# Nanobody variants against a molybdopterin synthase sulfur carrier subunit

This site on the molybdopterin synthase sulfur carrier subunit from Methanobacteriales posed a mixed chemical problem. Hydrophobic side chains on its strands lay among charges of both signs, next to a C-terminal tail with exposed backbone. A binder had to cover the nonpolar surface without leaving buried polar groups unpaired.

Target sequence: MVNVKFLARFRDITGKRSVSIEHNGSISDLMNTLTEKYGNEFKDALFDKKGNLRDYMKIIVNGEDVESNGGLESNVENNDEVVIFQTIAGG

Starting nanobody: DVQLVESGGGLVQAGGSLRLSCAASGFTSSDYYDYWGRQAPGKGREWVSGITSIDGKTAYASSVKGRFTISRDNAKNTLYLQMNNLKPEDTALYYCARITLSGDFEEYWGQGTQVTVSS

Predicted starting complex, target first:
């Protein structure tokens, strides 16, 4: 099980602070699973029209910024903690 | 009670430098992401730079890369932004923010400090 935490806008979109997801694969695969679960509003908040993660979106896995490592193709393992948030604050 | 307090803003001529500080107090989590944002007059908020607590990795917006440096002093629980070669377009209210990555997973921010760069 992967534990996903939602902050700010993503709490509004999902109606949840966190969710546990059965997942085995990459962070990219996990994001796709979440967009299927929560629909187009979730998808549009994370990704631009070309399908790229928006520059101001951050994904942290076990306290490590995914962008500074293997990126979205890095694997997520059982009991990993994934935090999704928008870095443009104050709103 | 948790608090983030920015300081070090002011008026500076183009090409000059400033160092901003963000003093954190009351936080119990050791696992967090700190960042600086800014809001220029008539514009939306912009992420500037961030740093993770666990591995200290930094990231910068392309508009400030090579001119700004984010750092932390863990003994003082203080986040810094060294701003060099300042330009008029850097004029903004600068604020720090902390996202706790353990415990309650909340976002906190300060009131901001004004930076004005004259041409």
């Amino acid at each position: 099980m992967v534990n996903v935490k939602f902050l700010a806008r993503f709490r509004d979109i999902t109606g949840k602070r966190s969710v546990s997801i059965e997942h085995n694969g990459s962070i990219s695969d996990l994001m796709n699973t979440l967009t299927e679960k929560y629909g187009n509003e979730f998808k549009d908040a994370l990704f631009d029209k070309k399908g790229n993660l928006r520059d101001y979106m951050k994904i942290i896995v076990n306290g490590e910024d995914v962008e500074s490592n293997g990126g979205l193709e890095s694997n997520v393992e059982n009991n990993d903690e994934v935090v999704i948030f928008q870095t443009i604050a104050g709103g | 009670d948790v608090q983030l307090v920015e300081s070090g803003g002011g008026l500076v001529q183009a090409g000059g430098s400033l160092r901003l500080s963000c003093a954190a107090s009351g936080f119990t989590s050791s696992d967090y992401y700190d960042y600086w944002g800014r809001q220029a007059p008539g514009k939306g908020r912009e992420w500037v730079s961030g740093i993770t607590s666990i591995d200290g990795k930094t990231a910068y917006a392309s508009s400030v890369k090579g001119r700004f440096t984010i750092s932390r002093d863990n003994a003082k629980n203080t986040l810094y932004l060294q701003m060099n070669n300042l330009k008029p377009e850097d004029t903004a209210l600068y604020y720090c923010a902390r996202i706790t990555l353990s415990g309650d997973f909340e976002e906190y921010w300060g009131q901001g400090t004004q930076v004005t760069v004259s041409s």

All structures and binding outcomes here came from computation, and none was measured. Residues are numbered sequentially along each chain, not by an antibody scheme, and belong to the binder unless marked as the target's. Each trial edited the best design so far, called the parent.

## 1. Positions 57 and 99

Lysine 57 to arginine with isoleucine 99 to valine left predicted binding about the same. Residue 57 in CDR2 still lay against target Ser68, and residue 99 in CDR3 against target Phe85. Neither conservative edit was kept.

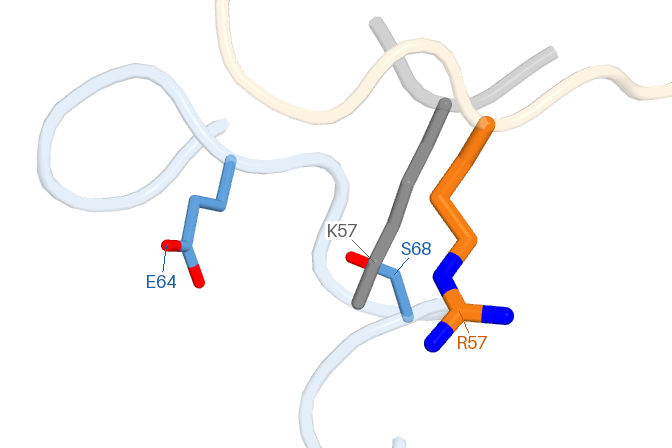
Lysine 57 to arginine near target Glu64 and Ser68, with the old side chain gray, the new one orange and target residues blue. Dashes in these pictures mark polar contacts in a single prediction; a bond that most other predictions lack is treated as absent in the text.

## 2. Position 57

Lysine 57 to arginine alone was predicted to diminish binding. Lysine had rested against target Ser68, but the variant could not be placed reliably. Keeping the positive charge was apparently not enough.

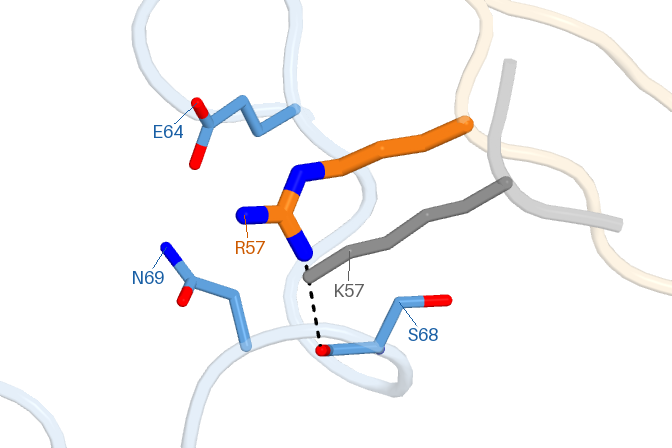
Lysine 57 to arginine near target Glu64, Ser68 and Asn69.

## 3. Position 104

Aspartate 104 to threonine, in CDR3, diminished predicted binding. The parent had a backbone hydrogen bond here to target Arg17, while the variant's pose was uncertain. Losing a negative charge near arginine, or adding a branched residue to the loop, may have hurt.

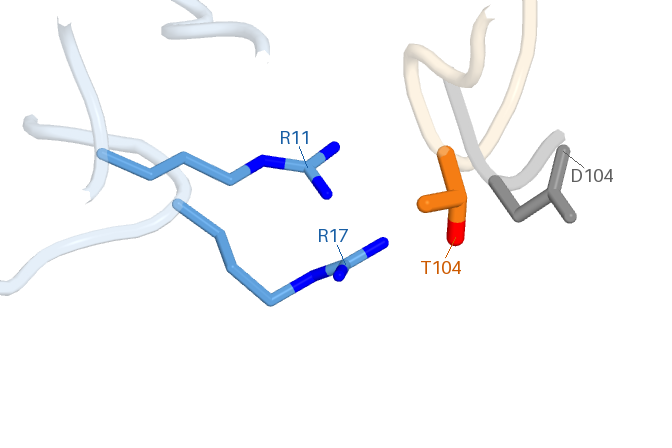
Aspartate 104 to threonine, overlaid on the parent's pose, with target Arg11 and Arg17.

## 4. Positions 101 and 104

Leucine 101 to glutamine with aspartate 104 to glutamine was predicted to diminish binding. Leu101 in CDR3 had covered target Ile60 and Val83, a nonpolar pair that probably suited an amide less well. No dependable pose emerged, and either edit could have been responsible.

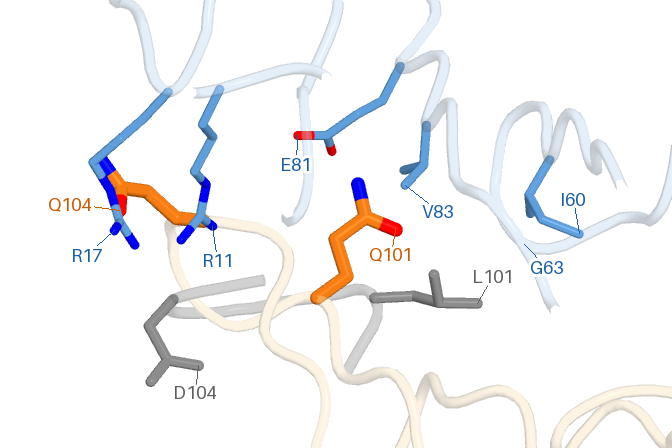
Glutamines at 101 and 104, overlaid on the parent's pose, with target Arg17, Ile60 and Val83.

## 5. Position 105

Phenylalanine 105 to tyrosine made little difference to predicted binding. The original CDR3 residue touched target Lys5, Glu81 and Val83 and had a backbone hydrogen bond to target Arg11. Tyrosine retained only the Val83 contact, so the contacts did not explain the even outcome. The parent stayed.

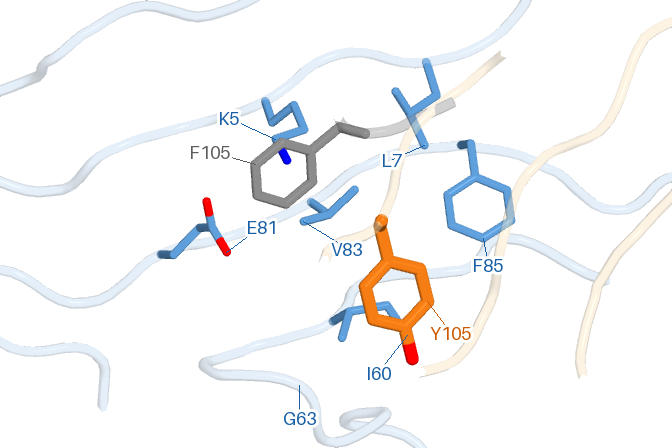
Phenylalanine 105 to tyrosine near target Lys5, Glu81 and Val83.

## 6. Positions 101, 106 and 107

Leucine 101 to valine, glutamate 106 to aspartate and glutamate 107 to aspartate together left modelled binding roughly level. The pose changed, bringing Val101 onto target Phe85. Glu106 had formed salt bridges with target Arg11 and Arg17; Asp107 now took that role, while Asp106 paired with target Lys5 and Arg17. The CDR3 acids seemed to offer another way to satisfy this basic patch, but the edits were not retained.

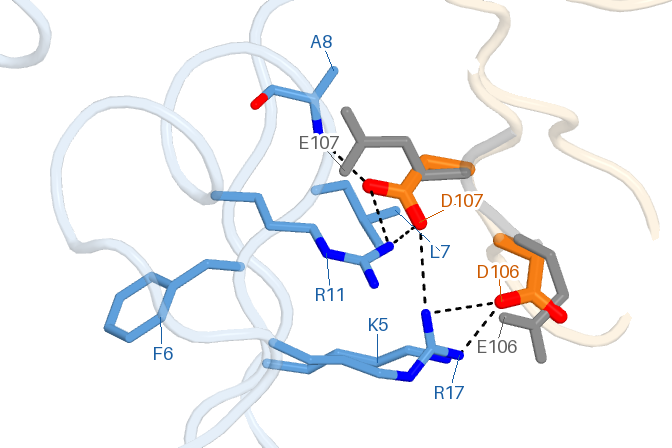
Aspartates at 106 and 107 near target Lys5, Arg11 and Arg17, with the parent overlaid on the new pose.

## 7. Position 99

Isoleucine 99 to valine alone was predicted to boost binding, and the variant became the parent. Both side chains met target Phe85, so the contacts gave no clear reason, though the smaller one may have fitted more easily. In trial 1, Arg57 had perhaps cancelled this benefit.

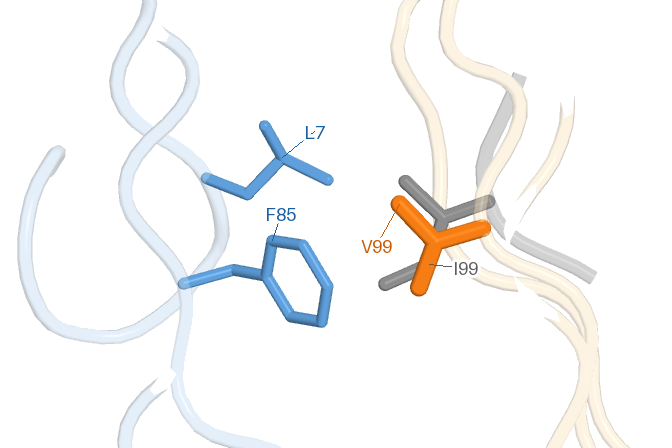
Isoleucine 99 to valine near target Leu7 and Phe85.

## 8. Positions 55, 101 and 106

Aspartate 55 to glutamate, leucine 101 to glutamine and glutamate 106 to leucine were together predicted to diminish binding sharply. No trustworthy pose resulted. Plausible costs were a longer acid near target Glu64, a polar group against target Ile60 and Val83, and the loss of salt bridges to target Arg11 and Arg17.

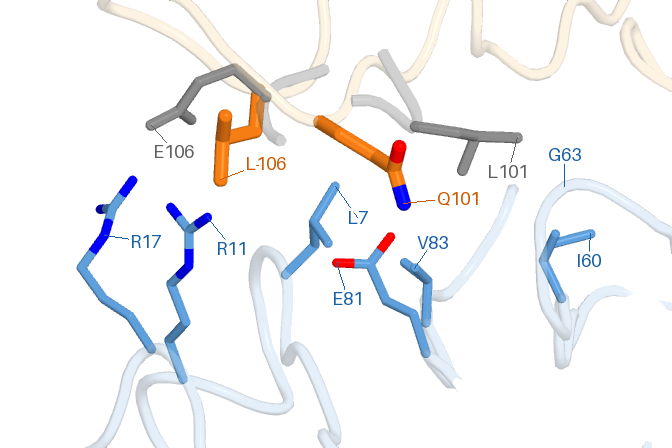
Leucine 101 to glutamine and glutamate 106 to leucine, overlaid on the parent's pose, with target Arg11, Arg17, Ile60 and Val83.

## 9. Positions 35 and 55

Tyrosine 35 to asparagine with aspartate 55 to threonine diminished computed binding. Tyr35 in CDR1 had lain against target Thr87 and hydrogen-bonded to its backbone, whereas the shorter asparagine touched target Ile88 instead. Thr55 removed a like-charge pairing with target Glu64, so the lost hold on the tail seemed the likelier cost.

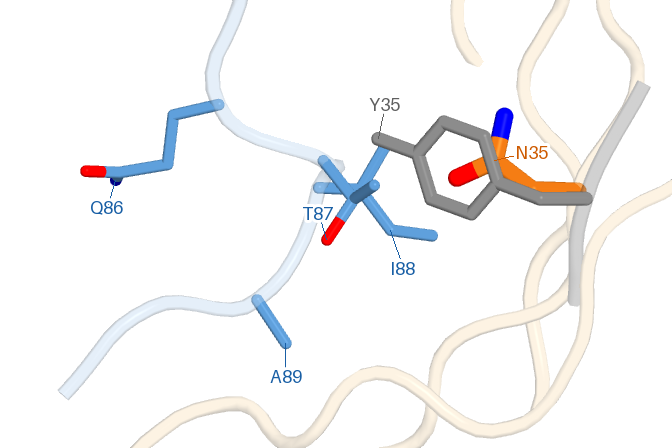
Tyrosine 35 to asparagine near target Thr87 and Ile88.

## 10. Positions 57, 104 and 105

Combining lysine 57 to arginine, aspartate 104 to glycine and phenylalanine 105 to tyrosine greatly diminished predicted binding. The variant's placement was unclear. Arginine may have disturbed the hydrogen bond from Lys57 to target Asn69, and glycine may have loosened CDR3.

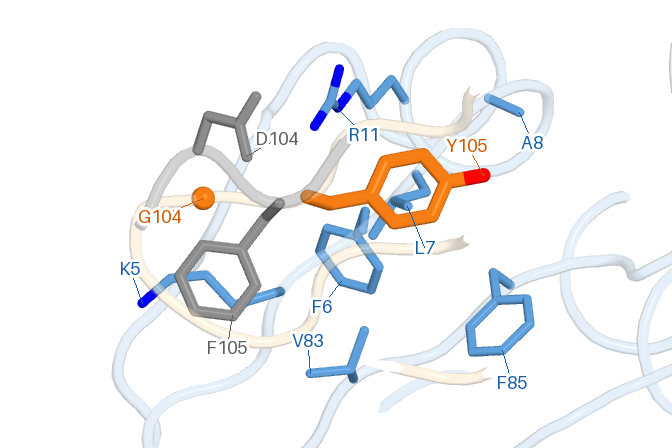
Phenylalanine 105 to tyrosine and aspartate 104 to glycine, overlaid on the parent's pose, with target Lys5, Arg11 and Val83.

## 11. Positions 33 and 35

Tyrosine 33 to phenylalanine with tyrosine 35 to threonine was predicted to diminish binding severely. In the parent, Tyr33 leaned on target Lys58 and Phe85, and Tyr35 bonded to the backbone of target Thr87. Threonine probably lacked that reach, but without a reliable pose the cause remained open.

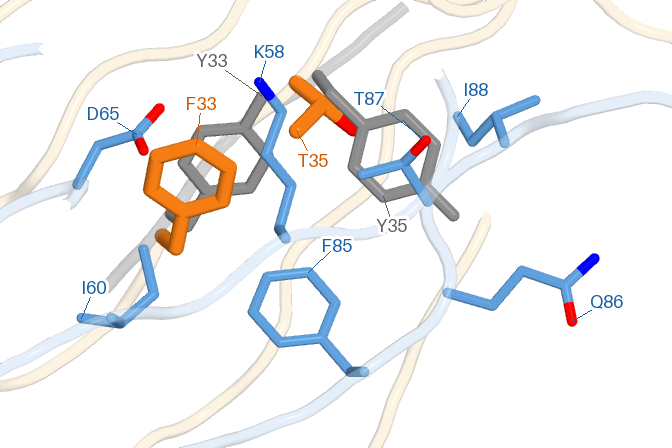
Tyrosine 33 to phenylalanine and tyrosine 35 to threonine near target Lys58, Phe85 and Thr87.

## 12. Position 105

Phenylalanine 105 to glutamate diminished modelled binding. Glutamate gained a salt bridge to target Lys5 and contact with target Leu7, but lost target Glu81 and Val83. An ion pair apparently could not repay the ring's packing, and the nearby target Glu81 may have repelled the new acid.

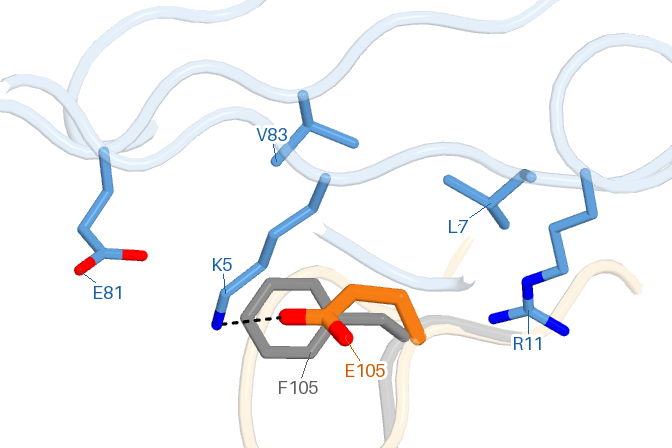
Phenylalanine 105 to glutamate near target Lys5, Leu7, Glu81 and Val83.

## 13. Positions 31 and 52

Aspartate 31 to threonine with threonine 52 to asparagine was predicted to boost binding, and both edits were carried forward. Thr52 in CDR2 had only grazed the target, whereas the asparagine amide hydrogen-bonded to the backbone of target Gly63. Framework Trp47 also gained contact with target Tyr56. Residue 31 made no lasting contact in either form, although an indirect contribution could not be excluded.

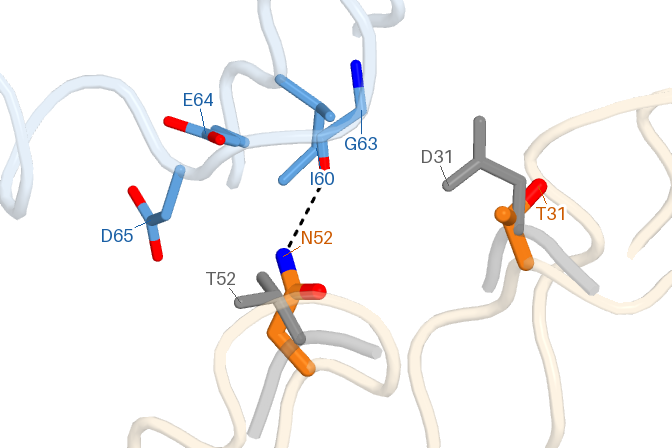
Threonine 52 to asparagine and aspartate 31 to threonine, with target Ile60, Gly63 and Asp65.

## 14. Position 107

Glutamate 107 to proline was predicted to diminish binding steeply. Glu107 had touched target Ala89, and the variant found no convincing pose. Proline removed a charge and a backbone NH while restricting the chain, which may have distorted CDR3.

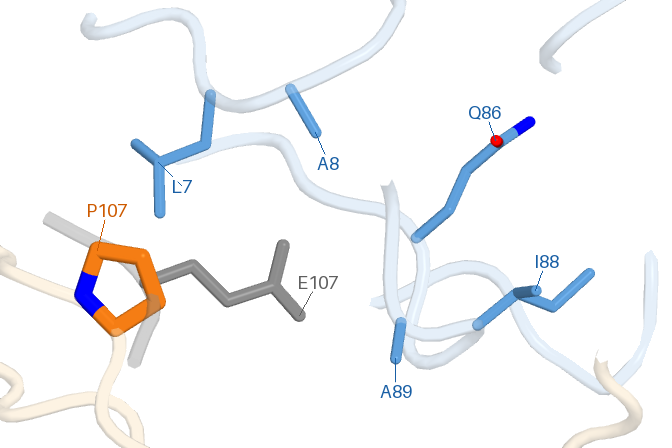
Glutamate 107 to proline near target Ala8, Ile88 and Ala89.

## 15. Positions 33, 52 and 107

Tyrosine 33 to phenylalanine, asparagine 52 to aspartate and glutamate 107 to aspartate together diminished predicted binding by a wide margin. Phenylalanine lacked the hydroxyl for Tyr33's hydrogen bond to target Lys58, and aspartate lacked the amide that had bonded to target Gly63. Either loss could have mattered, as could the shorter acid at 107, but the pose was too uncertain to tell.

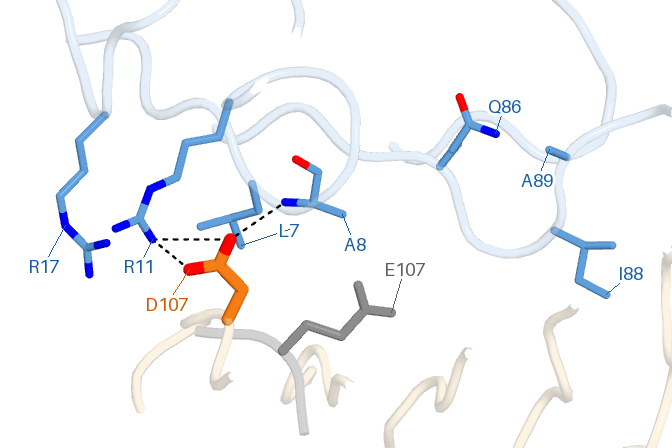
Glutamate 107 to aspartate near target Arg11, Arg17 and Ala89.

## 16. Positions 55 and 107

Aspartate 55 to serine with glutamate 107 to proline strongly diminished computed binding. Neither new residue held a steady contact. Tyr35 also lost its hydrogen bond to the backbone of target Ala89, and Leu101 left target Val83. Given trial 14, proline was the likelier cause.

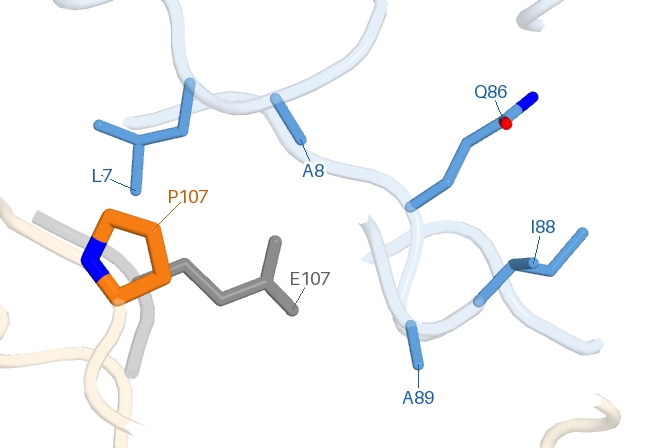
Glutamate 107 to proline with target Leu7, Gln86 and Ala89.

## 17. Positions 35, 105 and 106

Tyrosine 35 to isoleucine, phenylalanine 105 to leucine and glutamate 106 to tyrosine were jointly predicted to diminish binding heavily. Ile35 still touched target Thr87 but made no hydrogen bond to the tail, while Leu105 preserved much of the ring's packing. Tyr106 gave up the salt bridges to target Arg11 and Arg17, and Leu101 lost target Val83. A new bridge from Asp104 to target Arg17 apparently did not compensate.

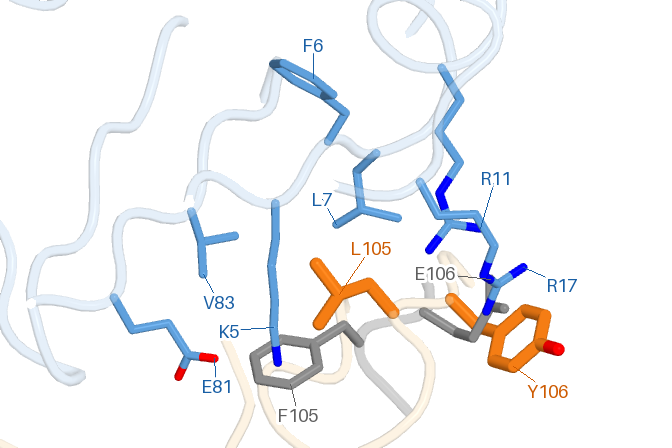
Phenylalanine 105 to leucine and glutamate 106 to tyrosine near target Lys5, Arg11, Arg17 and Val83.

## 18. Positions 29, 52 and 105

Serine 29 to valine, asparagine 52 to threonine and phenylalanine 105 to tyrosine were together predicted to boost binding, and all were kept. Tyr105 preserved the ring's contacts and added a hydrogen bond to target Glu81. Thr52 surrendered the bond to target Gly63, and Val29 had no stable contact. Elsewhere, Trp47 gained target Lys58, Ile54 gained target Glu64, and Tyr35 shifted its hydrogen bond from target Ala89 to Thr87. Since Tyr105 alone had been neutral in trial 5, no single edit could be credited.

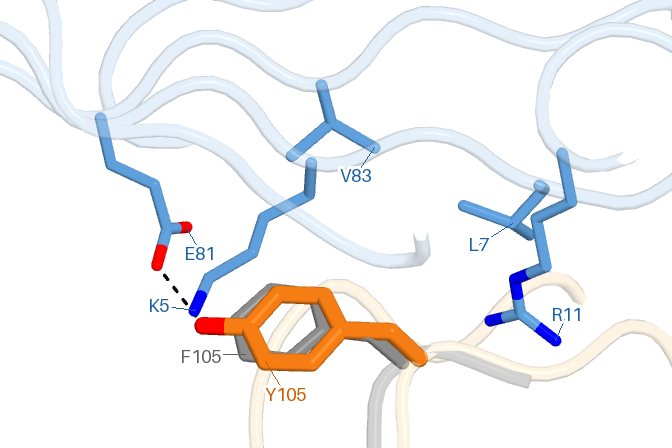
Phenylalanine 105 to tyrosine with target Lys5, Arg11, Glu81 and Val83.

## What the predictions favored

The best design came from trial 18: DVQLVESGGGLVQAGGSLRLSCAASGFTVSTYYDYWGRQAPGKGREWVSGITSIDGKTAYASSVKGRFTISRDNAKNTLYLQMNNLKPEDTALYYCARVTLSGDYEEYWGQGTQVTVSS

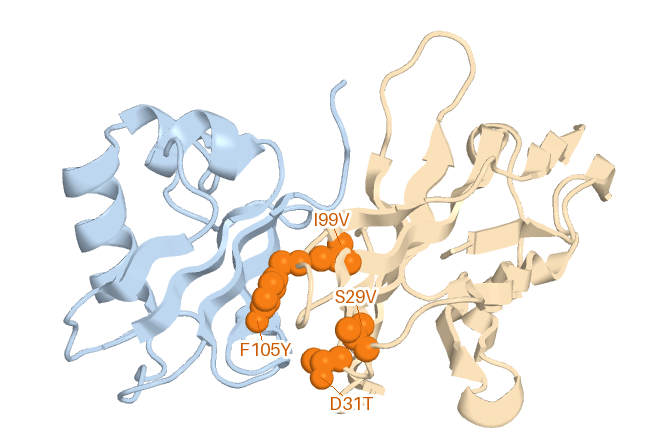
The final complex, with the target pale blue, the binder pale orange and side chains that differ from the start as orange spheres.

This design carried Val29, Thr31, Val99 and Tyr105. It was predicted to bind far better than the start, through a confidently modelled interface. Only Val99 had shown a benefit on its own.

On the target's strands, the predictions favored nonpolar cover: compact Val99 and aromatic Tyr33 on target Phe85, an aliphatic residue at 101 near target Ile60 and Val83, and an aromatic ring at 105 across target Lys5, Glu81 and Val83. Framework Trp47 extended that packing to target Tyr56, Lys58 and Thr87.

Around this core, they favored acids at 104 and 106 facing target Arg11 and Arg17, tyrosine at 35 reaching the tail's backbone, and lysine at 57 beside target Ser68 and Asn69. Both threonine and asparagine at 52 appeared in improved designs.

Single edits argued against arginine at 57, threonine at 104, glutamate at 105 and especially proline at 107. Glutamine at 101, an uncharged residue at 106 and replacement of Tyr33 or Tyr35 also accompanied weaker predicted binding, although these were tested only alongside other edits.